# A nanobody against a bacterial DUF2132 protein

The starting design is a nanobody (VHH) that sits across helices of a bacterial DUF2132 domain-containing protein, making most of its contacts through CDR2. All structures here are computer predictions, and each outcome comes from evaluating the modelled interface rather than from an experiment.

Target: MTSQEQPRNPLHGLTLERIVTDLVDYYGWRELGRRVPVRCFNLDPSISSSLKFLRKTPWAREQVEQLYVQTRRADEREQQRRAKRAESSED

Starting nanobody: QVKLQESGGGLVQPGESLTLSCAVSVRISGSSLVGWYRQAPGKQREMVASIRSNIGTYYLDSVKGRFTVSRDNTKNTVKLQMNSLKPEDTAIYYCNAVLREGDEDYDYWGQGTQVTVSS

Co-folded model of the target and the binder:
């Protein structure tokens, strides 16, 4: 048995700017602000203002990073389901 | 109308690389699901790789670590980098995009590009 401790941070190599940019592209500002209810996402949001806030606010940054990991995992599961569905929906 | 145009297929030797490209005639949003399927003669079509907003990716187990899907929003293109190609990868590769039109999502497909890895 090769029980695995977490060998690497799943966010390794990703800047906060990349994480926020990708989340905004994925959800849009409105949905992102609903999922992580912080002011920088709900009041005149921008990448620049969000980064400034998140760099100063560790608890909010952690929520954003957690959302990114959860989003990636959930989307992978949805795509796996679609891959299986395409395979089984043959005439 | 929506058109997907694949390019980059060809005949290669085992271990070589190819890059497939798919040009999409309409703007694809970050939330659009785009990707690649393949079908070899006598086999079922299978999803090879897909991507939604650089966050969500999927890879068929047999291509993980060898293939990389990516998208370029400025050129409205989807790419599949295929490294360490094997004879088992021989197939027609199809670009796919799932786009929202009105209240429904629609699948659009390219005509396919042949990839042949000699045995």
């Amino acid at each position: 048995m090769t029980s695995q401790e977490q060998p690497r941070n799943p966010l390794h190599g990703l800047t906060l700017e990349r994480i926020v940019t990708d989340l905004v592209d994925y959800y849009g500002w409105r949905e992102l602000g609903r999922r992580v209810p912080v002011r920088c996402f709900n009041l005149d949001p921008s990448i620049s203002s969000s980064l400034k806030f998140l760099r100063k606010t560790p608890w909010a940054r952690e929520q954003v990073e957690q959302l990114y990991v959860q989003t990636r995992r959930a989307d992978e599961r949805e795509q796996q389901r679609r891959a299986k569905r395409a395979e089984s929906s043959e005439d | 109308q929506v058109k997907l145009q694949e390019s980059g297929g060809g005949l290669v030797q085992p271990g070589e690389s190819l890059t497939l490209s798919c040009a999409v005639s309409v703007r694809i949003s970050g939330s659009s699901l785009v990707g690649w399927y393949r079908q070899a003669p006598g086999k079922q079509r299978e999803m090879v790789a897909s991507i939604r907003s650089n966050i969500g990716t999927y890879y068929l187990d047999s291509v993980k670590g060898r293939f990389t899907v990516s998208r370029d929003n400025t050129k409205n293109t989807v790419k599949l980098q295929m490294n360490s190609l094997k004879p088992e990868d021989t197939a027609i590769y199809y670009c796919n995009a799932v786009l929202r039109e009105g209240d429904e999502d629609y699948d659009y497909w390219g005509q396919g590009t042949q990839v042949t890895v000699s045995s």

Numbering is sequential along each chain, with no antibody scheme. Binder I55 nestles among target D22, L23, Y26, Y68, T71 and R72. Beside it, binder S53 hydrogen-bonds to target D22 and D25, and binder R52 forms salt bridges with target D75 and E78. Binder L33, Y37, M47, Y58 and D107 follow the target helix from Q79 to A86.

## CDR2 and the helices beneath it

The first mutant changes I to L at position 51, S to T at 53, Y to E at 58 and D to N at 107. Binder I51 grazes target Q79, S53 meets target D22, D25 and Y26, Y58 lies on target Q79, Q80 and A83, and D107 pairs with target R82.

Predicted affinity is far lower, so the starting design remains the current lead. No reliable binding pose emerges. Trading an aromatic ring for an acid near an acidic surface may contribute, but the substitutions cannot be separated.

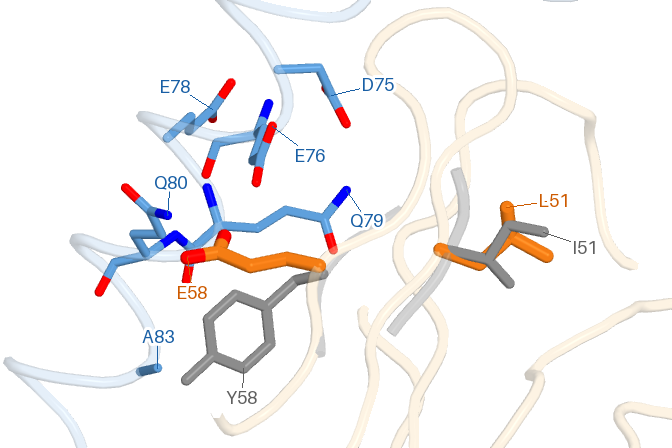
Y to E at 58 and I to L at 51, overlaid on the earlier pose, with old side chains gray, new ones orange and target residues including Q79, Q80 and A83 blue. Throughout, dashed lines are the polar contacts of just the one model drawn; some don't hold up in repeat predictions, and the text doesn't count them.

Next is T to I at position 57, where the threonine only brushes target E76 and Q79. Computed binding goes up sharply, and this becomes the current lead. The isoleucine merely grazes target D75, but binder L33 and Y37 now reach target R82, and binder N54 reaches target D22, while binder S50 loses its hydrogen bond to target Q79. The benefit is probably indirect, through how CDR2 settles.

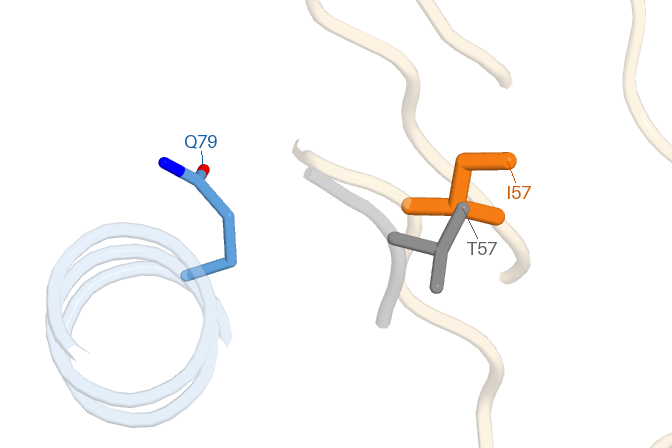
T to I at 57, with target Q79.

## CDR1 and CDR2 around target D25

G to Y at position 30 replaces a glycine that skims target D25 and Y26. The calculation strongly disfavors it, and it is dropped. The ring covers target D25 through G28 and hydrogen-bonds to the Y27 backbone. However, binder L33 and Y37 let go of target R82, and binder S53 loses its bond to the target D22 backbone, suggesting that accommodating the ring disturbs the fit elsewhere.

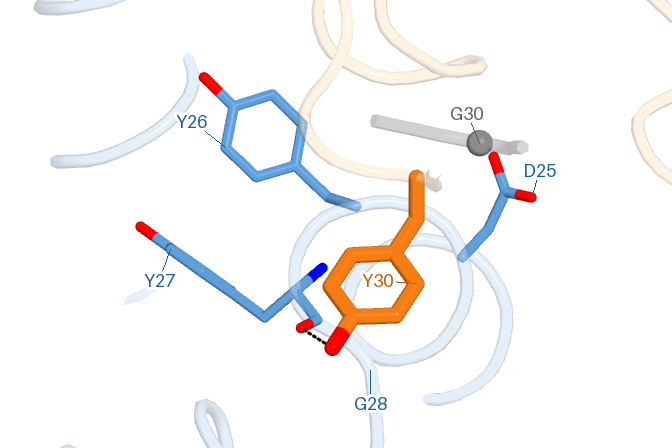
G to Y at 30, with target D25, Y26, Y27 and G28.

Another mutant combines G to N at position 30, S to F at 53, I to Y at 55 and V to D at 98. Binder G30 and S53 sit by target D25 and Y26, I55 fills the patch around target L23 and Y68, and V98 grazes target R82.

It comes out behind in the prediction and is set aside. Binder N30 bonds to target D22, F53 occupies target D22, Y26 and Y68, and Y55 moves out to target R72 and E76, while D98 still hardly engages. Losing the isoleucine's fit is one plausible cause.

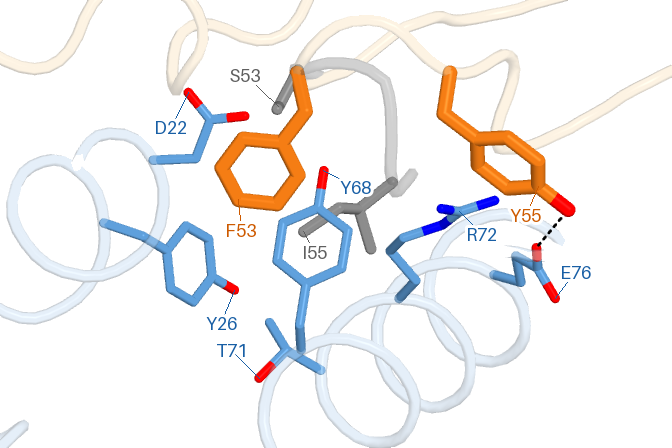
I to Y at 55 and S to F at 53, with the old binder overlaid on the new pose, near target D22, Y26, Y68, R72 and E76.

Now take G to Y at position 30, S to G at 31, S to A at 32 and D to N at 105. The first two residues lightly touch target D25 and Y26, and the others have no lasting contact.

Predicted affinity is higher, and all four substitutions enter the current lead. Binder Y30 rests on target D25, Y27 and G28, binder G31 makes backbone-to-backbone hydrogen bonds with target D25 and Y26, and binder R71 gains a salt bridge to target D25. Since the same tyrosine is disfavored alone, its context matters. Glycine's flexibility may let the loop seat the ring.

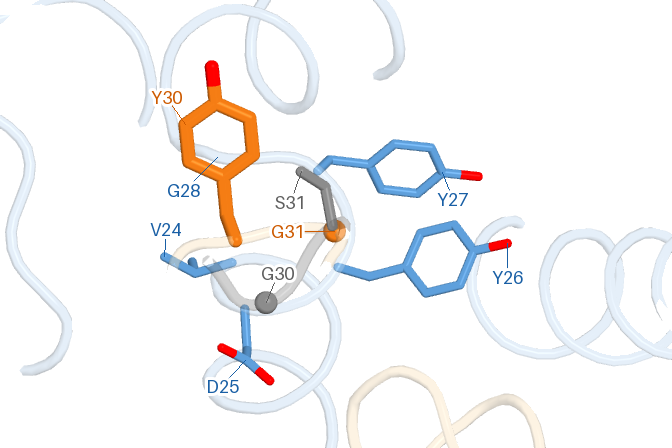
G to Y at 30 and S to G at 31, with target V24 through G28.

N to Y at position 54 replaces an asparagine that lies against target D22 and hydrogen-bonds to it. This is predicted to weaken binding, so the asparagine stays. The tyrosine hardly reaches D22, and binder S53 loses its packing against target D25. A compact hydrogen-bond donor seems better suited to this acid.

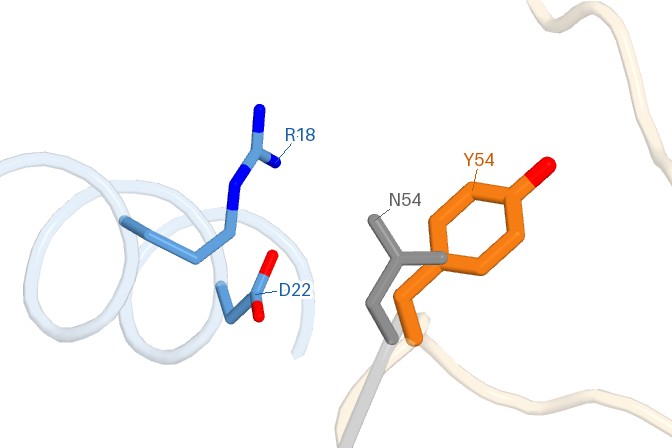
N to Y at 54, with target R18 and D22.

## Around target R82

With D to V at position 107, the residue replaced is the salt-bridge partner of target R82. Computed binding is about level, and the current lead stands. Valine makes no lasting contact, and hydrogen bonds from binder Y37 to target R82 and binder Q44 to target E87 also disappear. The ion pair may be worth little because water competes for both charges.

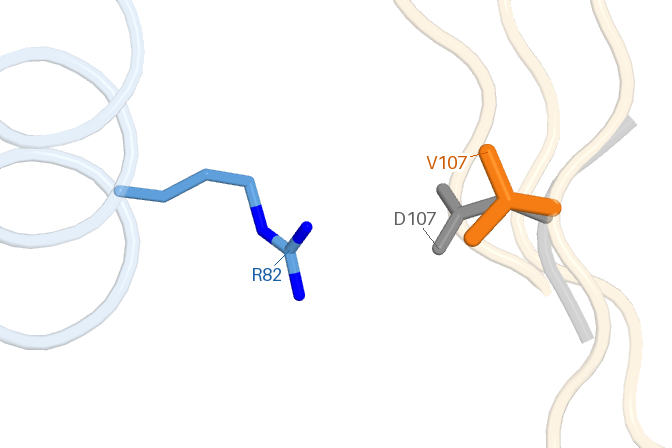
D to V at 107, with target R82.

L to S at position 33 shortens a side chain resting on target Q79 and R82. The prediction hardly moves, and leucine is retained. Serine only grazes R82, and binder R52 loses its bridge to target D75. New hydrogen bonds from binder S50 to target R82 and binder R52 to the target Y26 backbone may compensate.

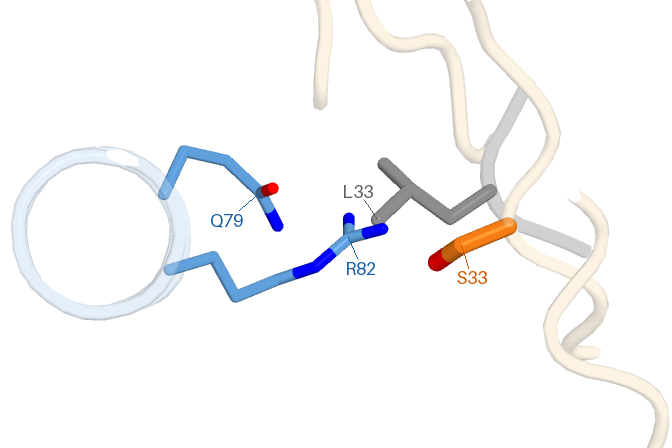
L to S at 33, with target Q79 and R82.

## The CDR1 loop and its base

Y to G at position 30 removes the ring lying on target D25, Y27 and G28. Computed binding goes down, so the tyrosine stays. Glycine makes a backbone hydrogen bond to target D25, but binder G31 loses its own to target Y26. In this remodelled loop the tyrosine contributes, perhaps by both covering surface and positioning its neighbor.

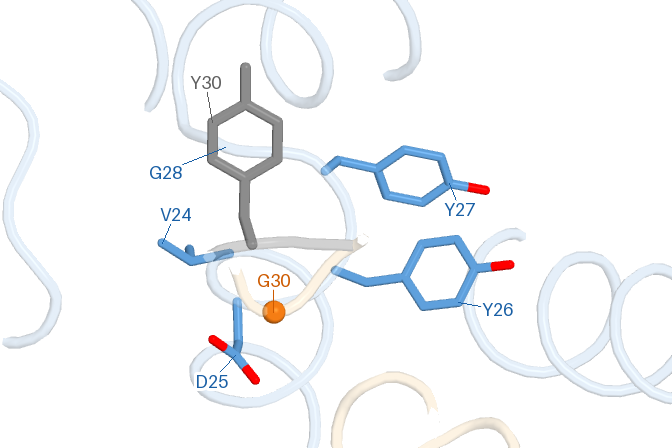
Y to G at 30, with target V24 through G28.

V to L at position 34 alters a residue with no persistent target contact. The calculation favors it, and it joins the current lead. Leucine also stays clear of the target, so the contacts do not explain the gain.

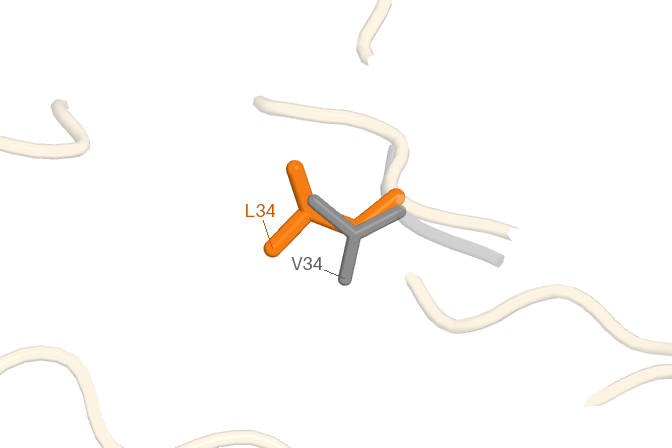
V to L at 34, with no target residue near enough to draw.

## Across the three CDRs

The next mutant carries Y to N at position 30, R to L at 52, S to H at 53 and G to Y at 56. Binder Y30 covers target D25, Y27 and G28, R52 bridges target D75 and E78, S53 meets target D22, D25 and Y26, and G56 skims target D75.

It comes out far behind in the prediction and is discarded. The pose shifts, putting N30 by target R18 and D22, L52 on target D75, E76 and Q79, and both H53 and Y56 against target R72. Binder G31 loses its backbone bonds. The new contacts apparently cannot replace the old arrangement, though no single substitution can be blamed.

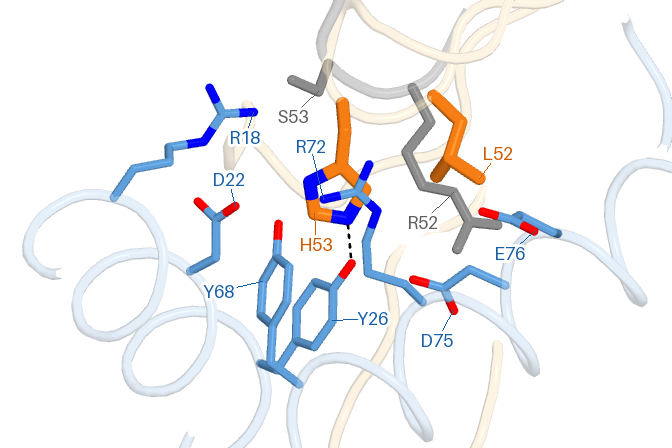
S to H at 53 and R to L at 52, with the old binder overlaid on the new pose, near target Y26, R72, D75 and E76.

D to E at position 107 lengthens the acid paired with target R82. Predicted affinity is essentially unchanged, and aspartate stays. Glutamate keeps the salt bridge, which together with the valine result suggests a tolerant position.

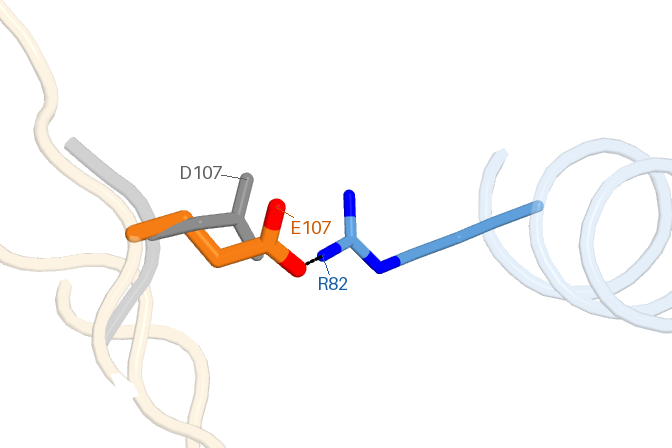
D to E at 107, with target R82.

Y to G at position 30 is tried again, now with binder L34 present, taking the ring off target D25, Y27 and G28. Computed binding drops steeply, and the current lead holds. Glycine only brushes D25, and a new hydrogen bond from binder S53 to target D25 seems too little to replace the ring's packing.

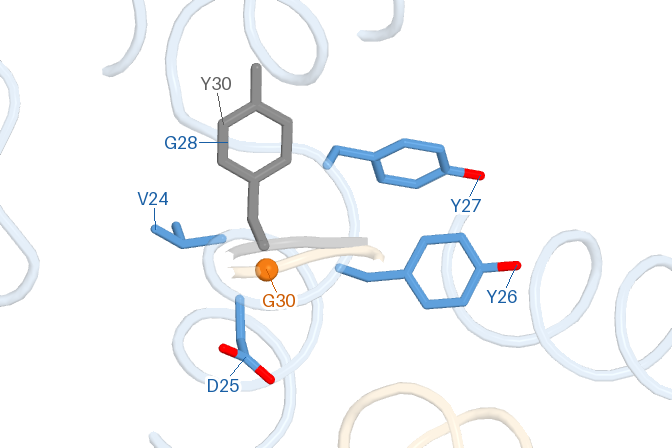
Y to G at 30 in the L34 binder, with target V24 through G28.

## CDR2 and the acidic patches

Y to H at position 58 changes the ring lying along target Q79, Q80 and A83. The calculation disfavors it, so tyrosine remains. Histidine bonds to target D75 and rests on E76 and Q79, leaving Q80 and A83. The larger ring probably covers this helix better.

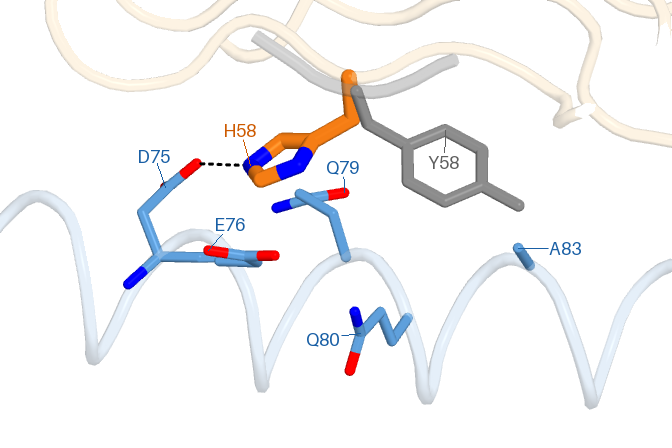
Y to H at 58, with target D75, E76, Q79, Q80 and A83.

R to E at position 52 reverses the charge of a residue that leans on target Y26 and bridges target D75 and E78. Predicted affinity is much lower, and arginine is kept. The mutant has no dependable pose, most likely because it sets an acid against two others.

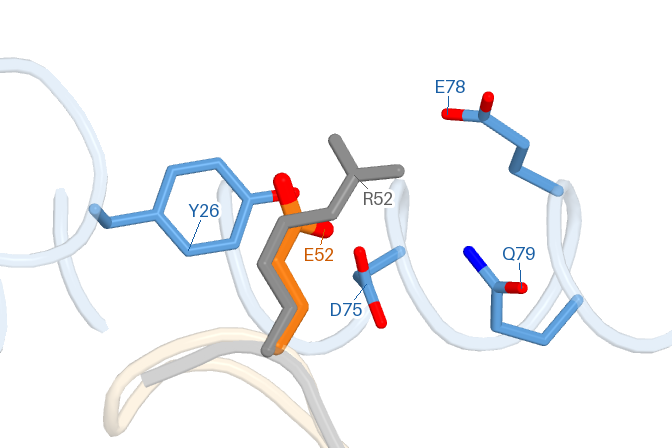
R to E at 52, overlaid on the earlier pose, with target Y26, D75, E78 and Q79.

Another combination is L to V at position 33, R to S at 52, S to G at 53 and I to T at 57. Binder L33 touches target Q79 and R82, R52 holds target D75 and E78, S53 bonds to the target D22 backbone, and I57 grazes target D75.

The set is predicted to weaken binding and is not kept. S52 hydrogen-bonds to target D75, while the other three make little or no contact. The missing salt bridges and the reversion at 57 are both plausible causes.

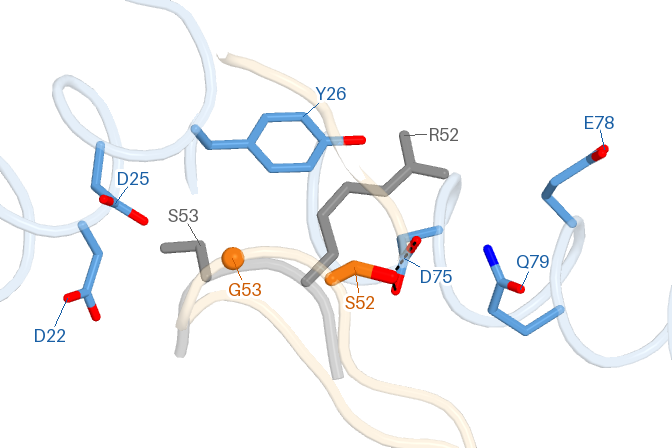
R to S at 52 and S to G at 53, with target D22, D25, Y26, D75 and E78.

G to R at position 56 adds a long, charged side chain where glycine just skims target D75. Computed binding falls a long way, so glycine stays. The arginine forms a salt bridge with target E76 but presses against the like-charged target R72, and binder N54 loses target D22. Both repulsion and crowding may be at work.

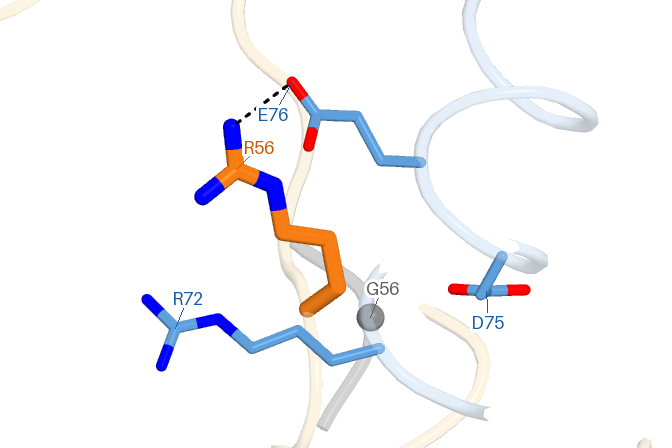
G to R at 56, with target R72, D75 and E76.

Y to G at position 30 also comes combined with S to I at 53, N to S at 54 and D to G at 103. Binder Y30 covers target D25, Y27 and G28, S53 and N54 both bond to target D22, and D103 has no stable contact.

The calculation heavily disfavors this mutant. S54 bonds to target R18 and D22, but G30 and I53 scarcely engage, and binder I55 slips off target L23 and Y26. Removing Y30 is costly enough alone to account for a large drop, so the other substitutions' share is unclear.

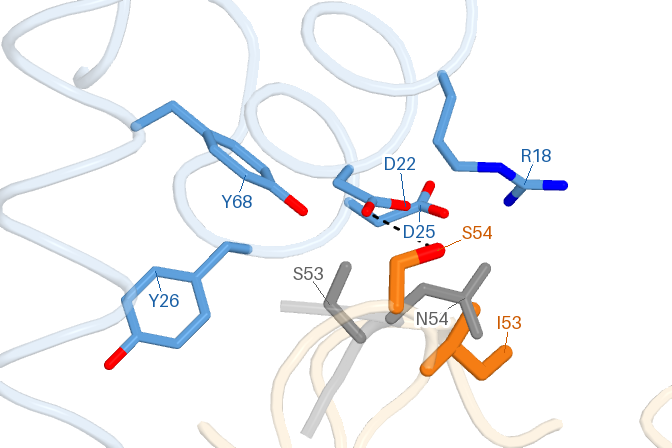
S to I at 53 and N to S at 54, with target R18, D22, D25, Y26 and Y68.

## The whole interface

The best design carries G to Y at 30, S to G at 31, S to A at 32, V to L at 34, T to I at 57 and D to N at 105. Its predicted affinity is far higher than the starting design's, and its interface is modelled with confidence.

Final nanobody: QVKLQESGGGLVQPGESLTLSCAVSVRISYGALLGWYRQAPGKQREMVASIRSNIGIYYLDSVKGRFTVSRDNTKNTVKLQMNSLKPEDTAIYYCNAVLREGDENYDYWGQGTQVTVSS

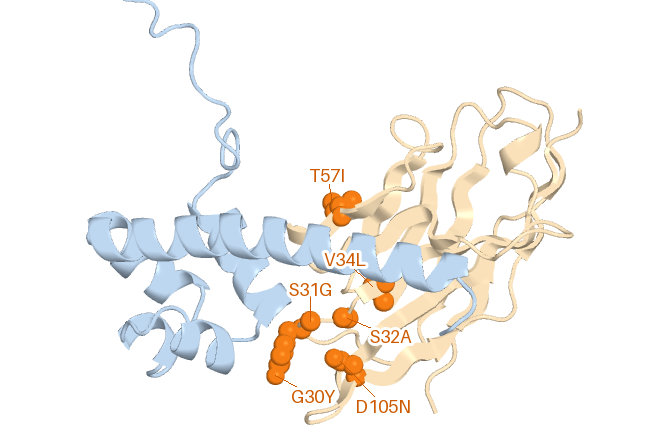
The final complex, with the target pale blue, the binder pale orange and side chains that differ from the start as orange spheres.

The predictions favor a CDR2 with a positive arginine at 52 for target D75 and E78, small hydrogen-bonding residues at 53 and 54 for target D22, an aliphatic isoleucine at 55 among target L23, Y26 and Y68, and tyrosine at 58 along target Q79 to A83. The evidence for binder positions 53 and 55 comes only from contacts and combined substitutions.

In CDR1, they favor tyrosine at 30 over target D25, Y27 and G28, but only in the remodelled loop containing G31. Binder I57 and L34 also help despite little or no direct contact, while positions 33 and 107 tolerate the single substitutions tried. The calculations argue against an acid at 52, a bulky ring at 54, a large positive residue at 56, and new local contacts that come at the expense of the existing CDR2 fit.